Side-chain replacements in a minibinder against a bacterial nuclear transport factor 2 family protein

A phenylalanine at the very end of the chain is the most distinctive residue of the site on the target, a bacterial nuclear transport factor 2 family protein. The site spans this tail, other loops, a helix and several strands. The binder is a helical miniprotein of 79 residues. All structures and binding effects here are computed by a model, not measured.

Target sequence: MLPEQQYCHVERRINRRMALTPEQISDRIEIEDVLTLYCYAVDDREWDVYRGLFTHDAVIDDRATGGIQSGVEEHIQYLRGALSKVVLSQHAISTARIDLSGDAAQVRAHCSCPMLMKLGEGKDHVFFQGLWYRNSLVRSHEGWKISRLVEEGYWTYNMPPNFTF

Starting binder: GKATAEEIIAYASDLIKSFKLSPETRQALKFFQKSVRQNGPNPKPIYQFFFFFFSPEDLDDPDDKAAIEALREFLRANR

Each candidate is built from and compared with the reference, the best design so far, which is initially the starting binder. All replacements are in the binder.

1. Once F52A is introduced, the binder is predicted to bind far more weakly. In the reference, F52 on binder helix 3 lies against a nonpolar patch formed by target M117, F127, M159, P160 and F163. The candidate has no reliable pose, probably because a methyl group cannot cover the surface that the ring occupies. F52 is retained.

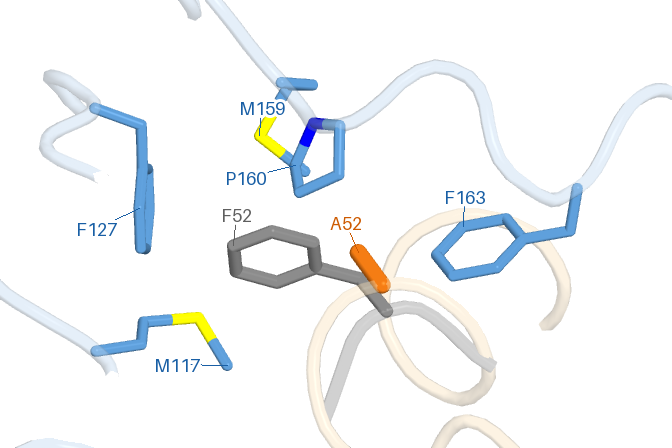
F52A superimposed on the reference pose beside target M117, F127, M159, P160 and F163, with the old side chain gray, the new one orange and target residues blue. The close-ups each come from a single predicted structure, whose polar contacts are dashed; the text goes by what most predictions agree on, which may be fewer bonds.

2. Carrying S35F, the binder is expected to bind far worse than the reference. S35, on helix 2, hydrogen bonds to the backbone of target G66 and G67, and the model cannot place the phenylalanine variant with confidence. Glycines leave their backbone accessible to a small polar group, whereas a phenyl ring cannot make these bonds and may crowd the loop. Serine stays.

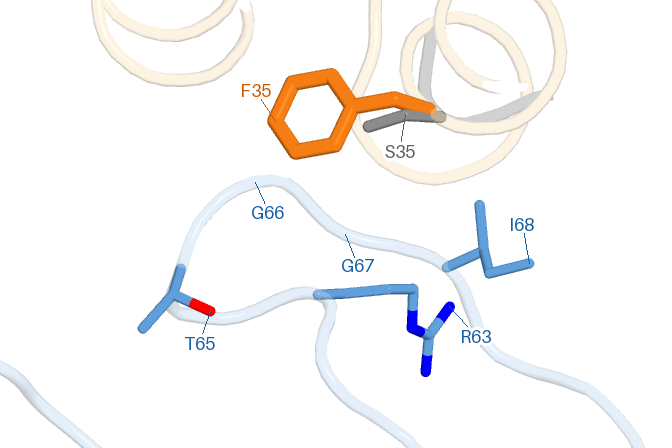
S35F overlaid on the reference pose at the target loop containing T65, G66, G67 and I68.

3. F52Y leaves the predicted hold on the target far looser. No dependable pose emerges, although tyrosine preserves the ring that meets target M117, F127 and their neighbors. The added hydroxyl may lack room or a polar partner there. Together with the alanine result, this suggests a need for both bulk and nonpolar character, and the reference is unchanged.

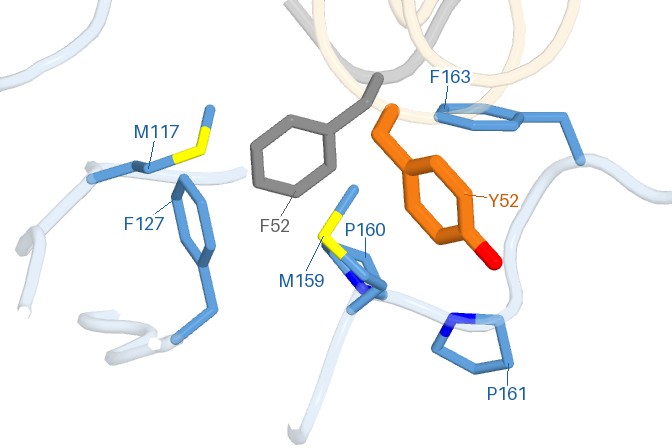
F52Y overlaid on the reference pose among target M117, F127, M159, P160 and F163.

4. The S55N variant is predicted to associate more readily than the reference. S55, in the loop after helix 3, hydrogen bonds to target N162 and rests against target F163. Asparagine keeps only the F163 contact, while binder D58 loses its packing against target L119 and its hydrogen bond to the backbone of target G120. These losses do not explain the gain. S55N is carried forward in the new reference.

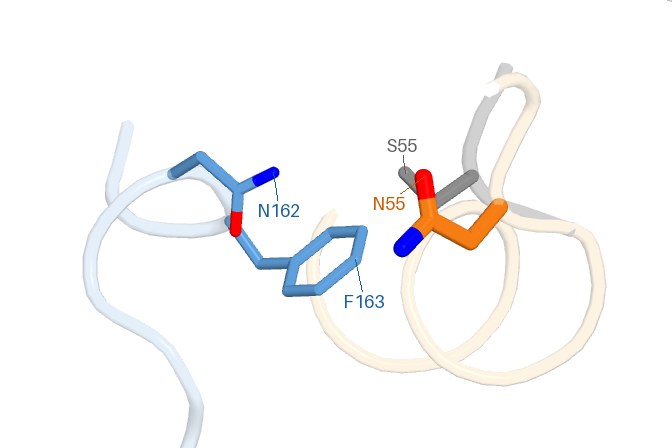
S55N beside target N162 and F163.

5. With Y47R in place, the binder becomes a far weaker one by prediction. Y47, on helix 3, lies against the terminal target residue, F165, and the arginine variant yields no trustworthy pose. The replacement removes an aromatic contact and adds a positive charge where binder R76 and R79 already meet F165, so repulsion within the binder is one possible cause. The candidate is set aside.

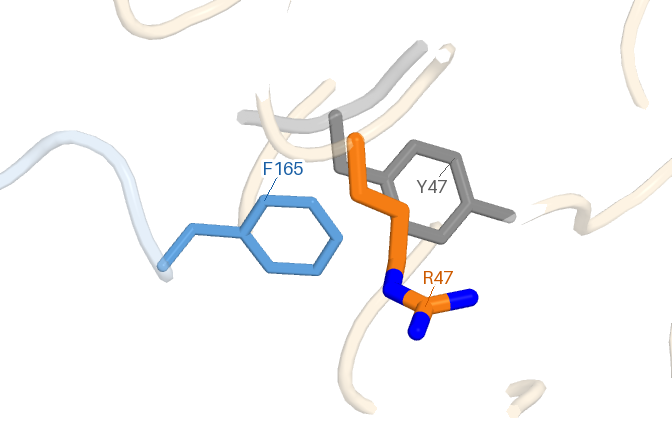
Y47R next to target F165.

6. Carrying R76Y, the binder is computed to bind far worse. R76, on helix 4, also contacts target F165, and no well-defined complex is obtained with tyrosine. The flexible stem of arginine may fit against the target ring in a way that a rigid aromatic group cannot, and its charge may suit the end of the target chain. R76 remains.

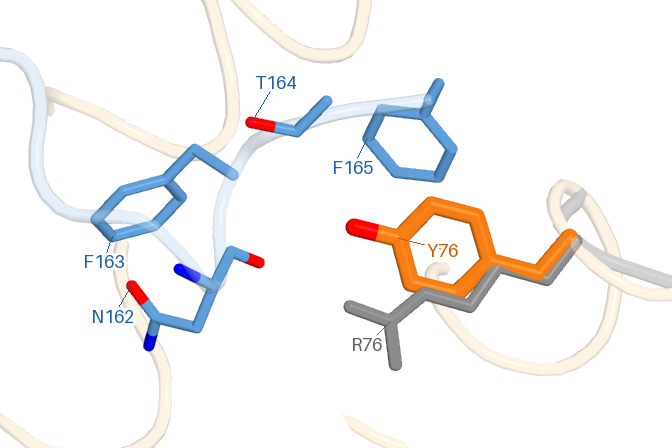
R76Y superimposed on the reference pose near target N162, F163, T164 and F165.

7. F52Y, now on the reference containing S55N, leaves the modelled hold far looser. Again the candidate has no reliable pose to set against the phenylalanine's packing with target M117, F127, M159, P160 and F163. The agreement between the two backgrounds supports the inference that this patch accommodates a hydroxyl poorly. F52 is kept.

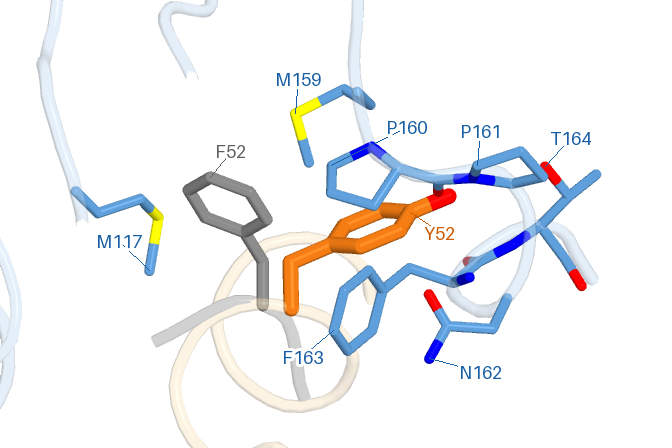
F52Y overlaid on the reference pose beside target M117, M159, P160 and F163.

8. The F51E+L59I variant is expected to associate far less readily. F51, on helix 3, lies against target F163 and F165, while the loop residue L59 has no consistent target contact. The model finds no convincing placement for the variant. A carboxylate against aromatic rings is the likelier liability, but the replacements are not tested separately. Neither is carried forward.

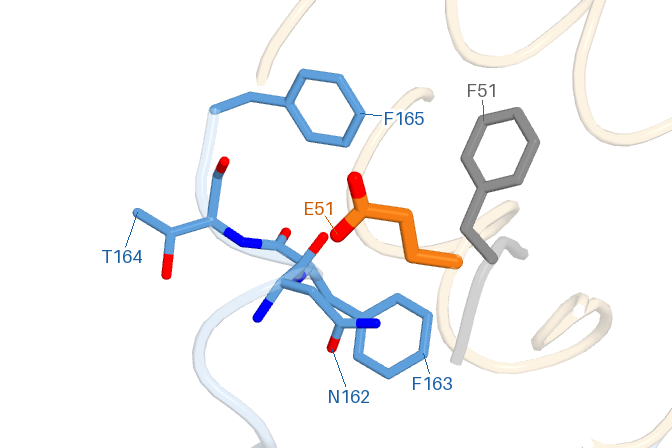
The F51E replacement superimposed on the reference pose near target F163, T164 and F165.

9. Once Y47R+R79L is introduced, the binder is predicted to bind far more tightly. R47 preserves the packing of Y47 against target F165 and adds a hydrogen bond to its backbone, while L79, at the end of the binder, touches F165 as R79 does. The pose also shifts. Binder K44 gains contact with target Y154, binder I46 with F165, and binder Q48 with target T65. Binder F31 loses target E74, and binder P45 leaves T65 and Y154.

Because Y47R alone is strongly unfavorable on the same reference, its effect depends on position 79. Removing the charge there may let R47 approach the target's terminus, but R79L is not tested alone, so the gain belongs to the pair. Both enter the reference.

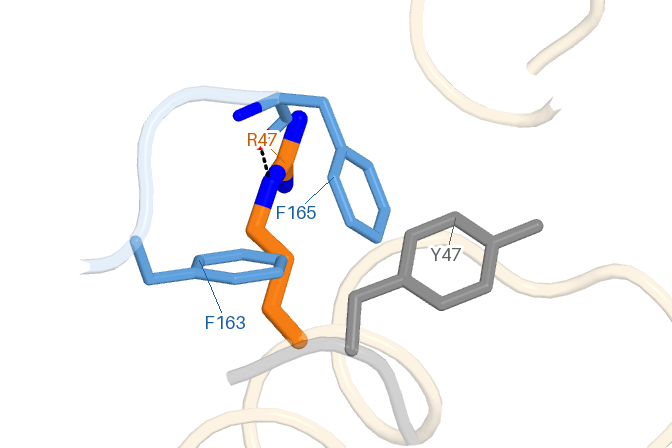
The Y47R replacement beside target F163 and F165.

10. Carrying Q48M, the binder is predicted to bind much like the reference. Q48, on helix 3, contacts target T65 and Y154, and methionine keeps both while reaching target M159. Contact with target F163 meanwhile passes from binder F50 to binder F51. The similar lengths of glutamine and methionine may matter more here than their polarity. Q48 is retained.

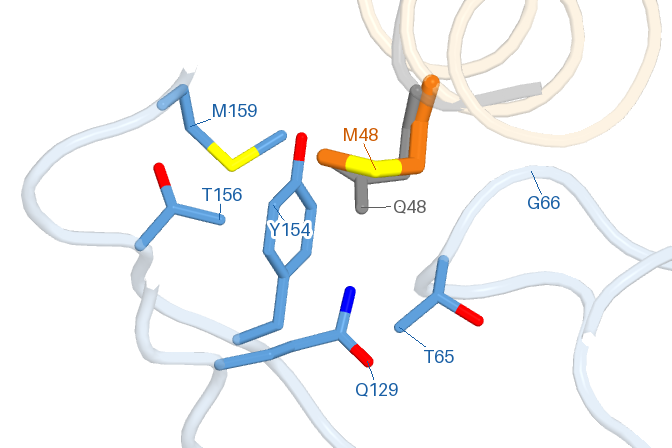
Q48M among target T65, Y154 and M159.

11. K34I leaves the computed hold on the target far looser. K34, on helix 2, lies against target I68 and E74 and forms a salt bridge with the latter. The isoleucine variant cannot be positioned reliably. Its shorter, branched side chain could offer nonpolar surface to I68 but no charge to E74, which suggests that the reach and charge of lysine matter. Lysine stays.

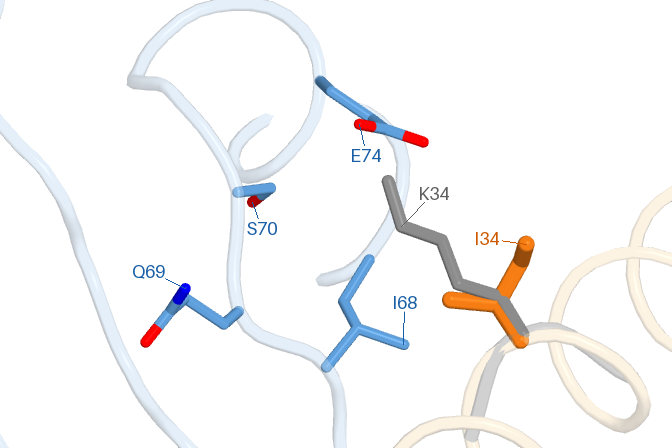
K34I overlaid on the reference pose near target I68, Q69, S70 and E74.

12. The Q38R+E57N variant is predicted to associate far less readily. On helix 2, arginine keeps the packing of Q38 against target R63 and Q69 but loses the hydrogen bond to the Q69 backbone. Binder N39 also loses its bond to the backbone of target G67, and target F163 exchanges binder F50 for F51. Loop position 57 only grazes target L119 and G120, with asparagine also brushing target N162. The lost bonds and a positive charge beside R63 are plausible causes, although neither replacement is isolated. Both are dropped.

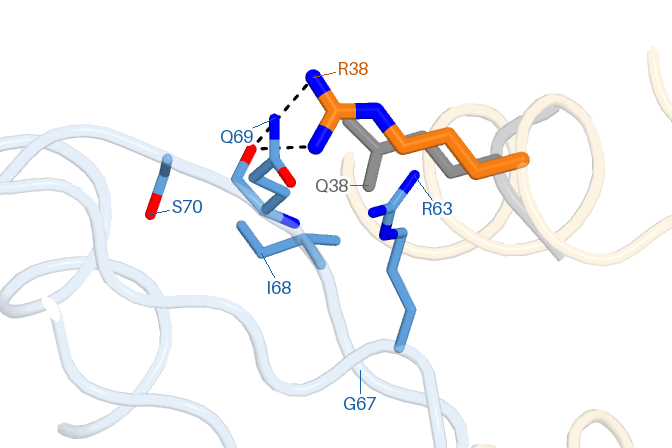
The Q38R replacement beside target R63, G67 and Q69.

13. Once P45K is introduced, the binder becomes a tighter one in the model. In the shifted pose, P45, early in helix 3, makes only glancing contact with target R63 and G66. Lysine hydrogen bonds to the R63 backbone and lies against target A64 and G66. Its length and ability to donate a hydrogen bond probably let it engage a loop that proline scarcely reaches. P45K joins the reference.

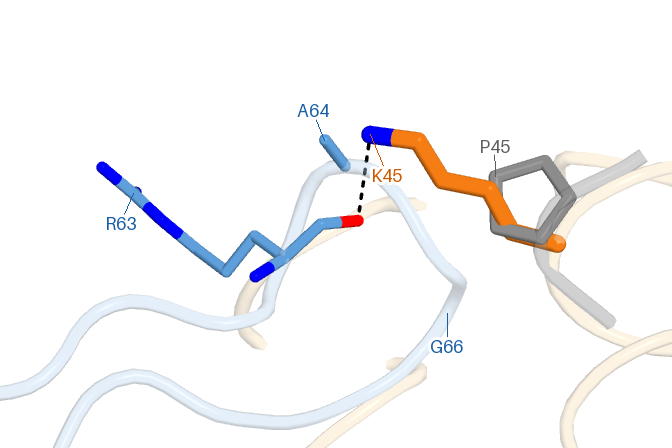
P45K beside target R63, A64 and G66.

14. Carrying L79Q, the binder is expected to bind about as well as the reference. Glutamine rests against target F165 just as leucine does. A strongly hydrophobic side chain therefore seems unnecessary here, consistent with the idea that R47 benefits from an uncharged residue at position 79. L79 is kept.

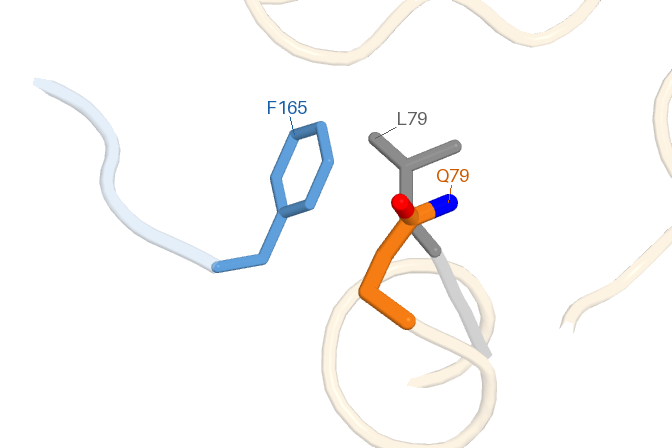
L79Q next to target F165.

15. Q48M, now on the reference containing P45K, leaves the predicted hold essentially as it was. Methionine again adds target M159 to the contacts with target T65 and Y154. Binder F50 loses target F163 and binder F52 loses target Q129, which may offset the addition. The reference keeps glutamine.

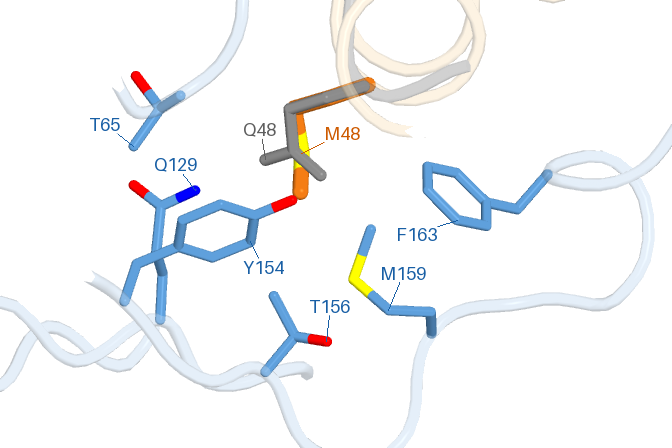
Q48M among target T65, Q129, Y154, M159 and F163.

16. The D58E variant is computed to associate about as readily as the reference. D58, in the loop after helix 3, now lies against target K85. Glutamate preserves that contact and the negative charge, and adds a backbone hydrogen bond with K85. The extra bond brings no evident benefit, perhaps because water competes for it at the rim of the interface. D58 remains.

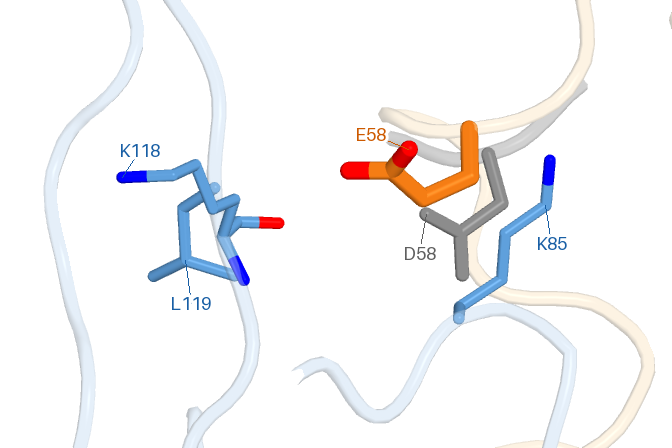
D58E near target K85, K118 and L119.

17. With F51M in place, the binder is predicted to be neither tighter nor weaker. In the current pose, F51 occupies target M117, F127, M159 and P160, the patch that binder F52 covers at the start. Methionine keeps these contacts, although binder F50 loses target F163 and binder F52 loses target Q129. A flexible nonpolar side chain apparently fills this space about as well as a ring. The reference is unchanged.

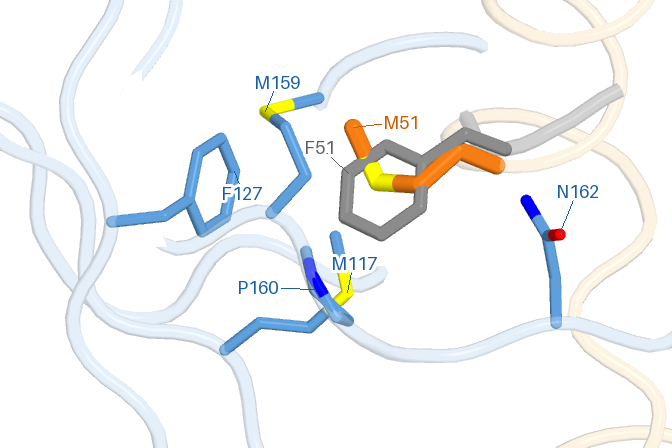
F51M among target M117, F127, M159 and P160.

The best design overall carries P45K+Y47R+S55N+R79L. It has a confidently modelled interface and is predicted to bind far better than the starting binder.

Final binder: GKATAEEIIAYASDLIKSFKLSPETRQALKFFQKSVRQNGPNPKKIRQFFFFFFNPEDLDDPDDKAAIEALREFLRANL

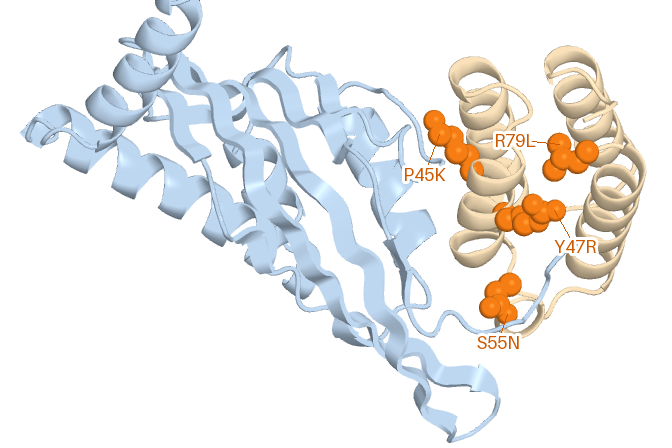
The whole final complex, with the target pale blue, the binder pale orange and side chains that differ from the start shown as orange spheres.

Against this target, the predictions favor a run of large nonpolar side chains on binder helix 3. In the final pose, F50 meets target F163 and F165; F51 covers target M117, F127, M159 and P160; F52 meets target A82, V86, M115, F127 and Q129; and F53 lies against target Y78, G81 and A82. Methionine is tolerated at position 51. Alanine and tyrosine at position 52 are disfavored, though both are tested only before the pose shifts.

Around target F165, the predictions favor arginine at binder position 47 together with an uncharged leucine or glutamine at 79, and arginine over tyrosine at 76. Arginine at both 47 and 79 is best avoided.

Along the target loop from R63 to Q69 and at target E74, the favored partners are polar: binder K34 for the salt bridge, and a small S35, a neutral Q38 and a long K45 for backbone hydrogen bonds. Nonpolar replacements at 34 and 35 are disfavored, as is Q38R+E57N. Asparagine is preferred to serine at binder position 55 for reasons the contacts do not reveal, while the extra contacts tried at 48 and 58 bring no predicted gain.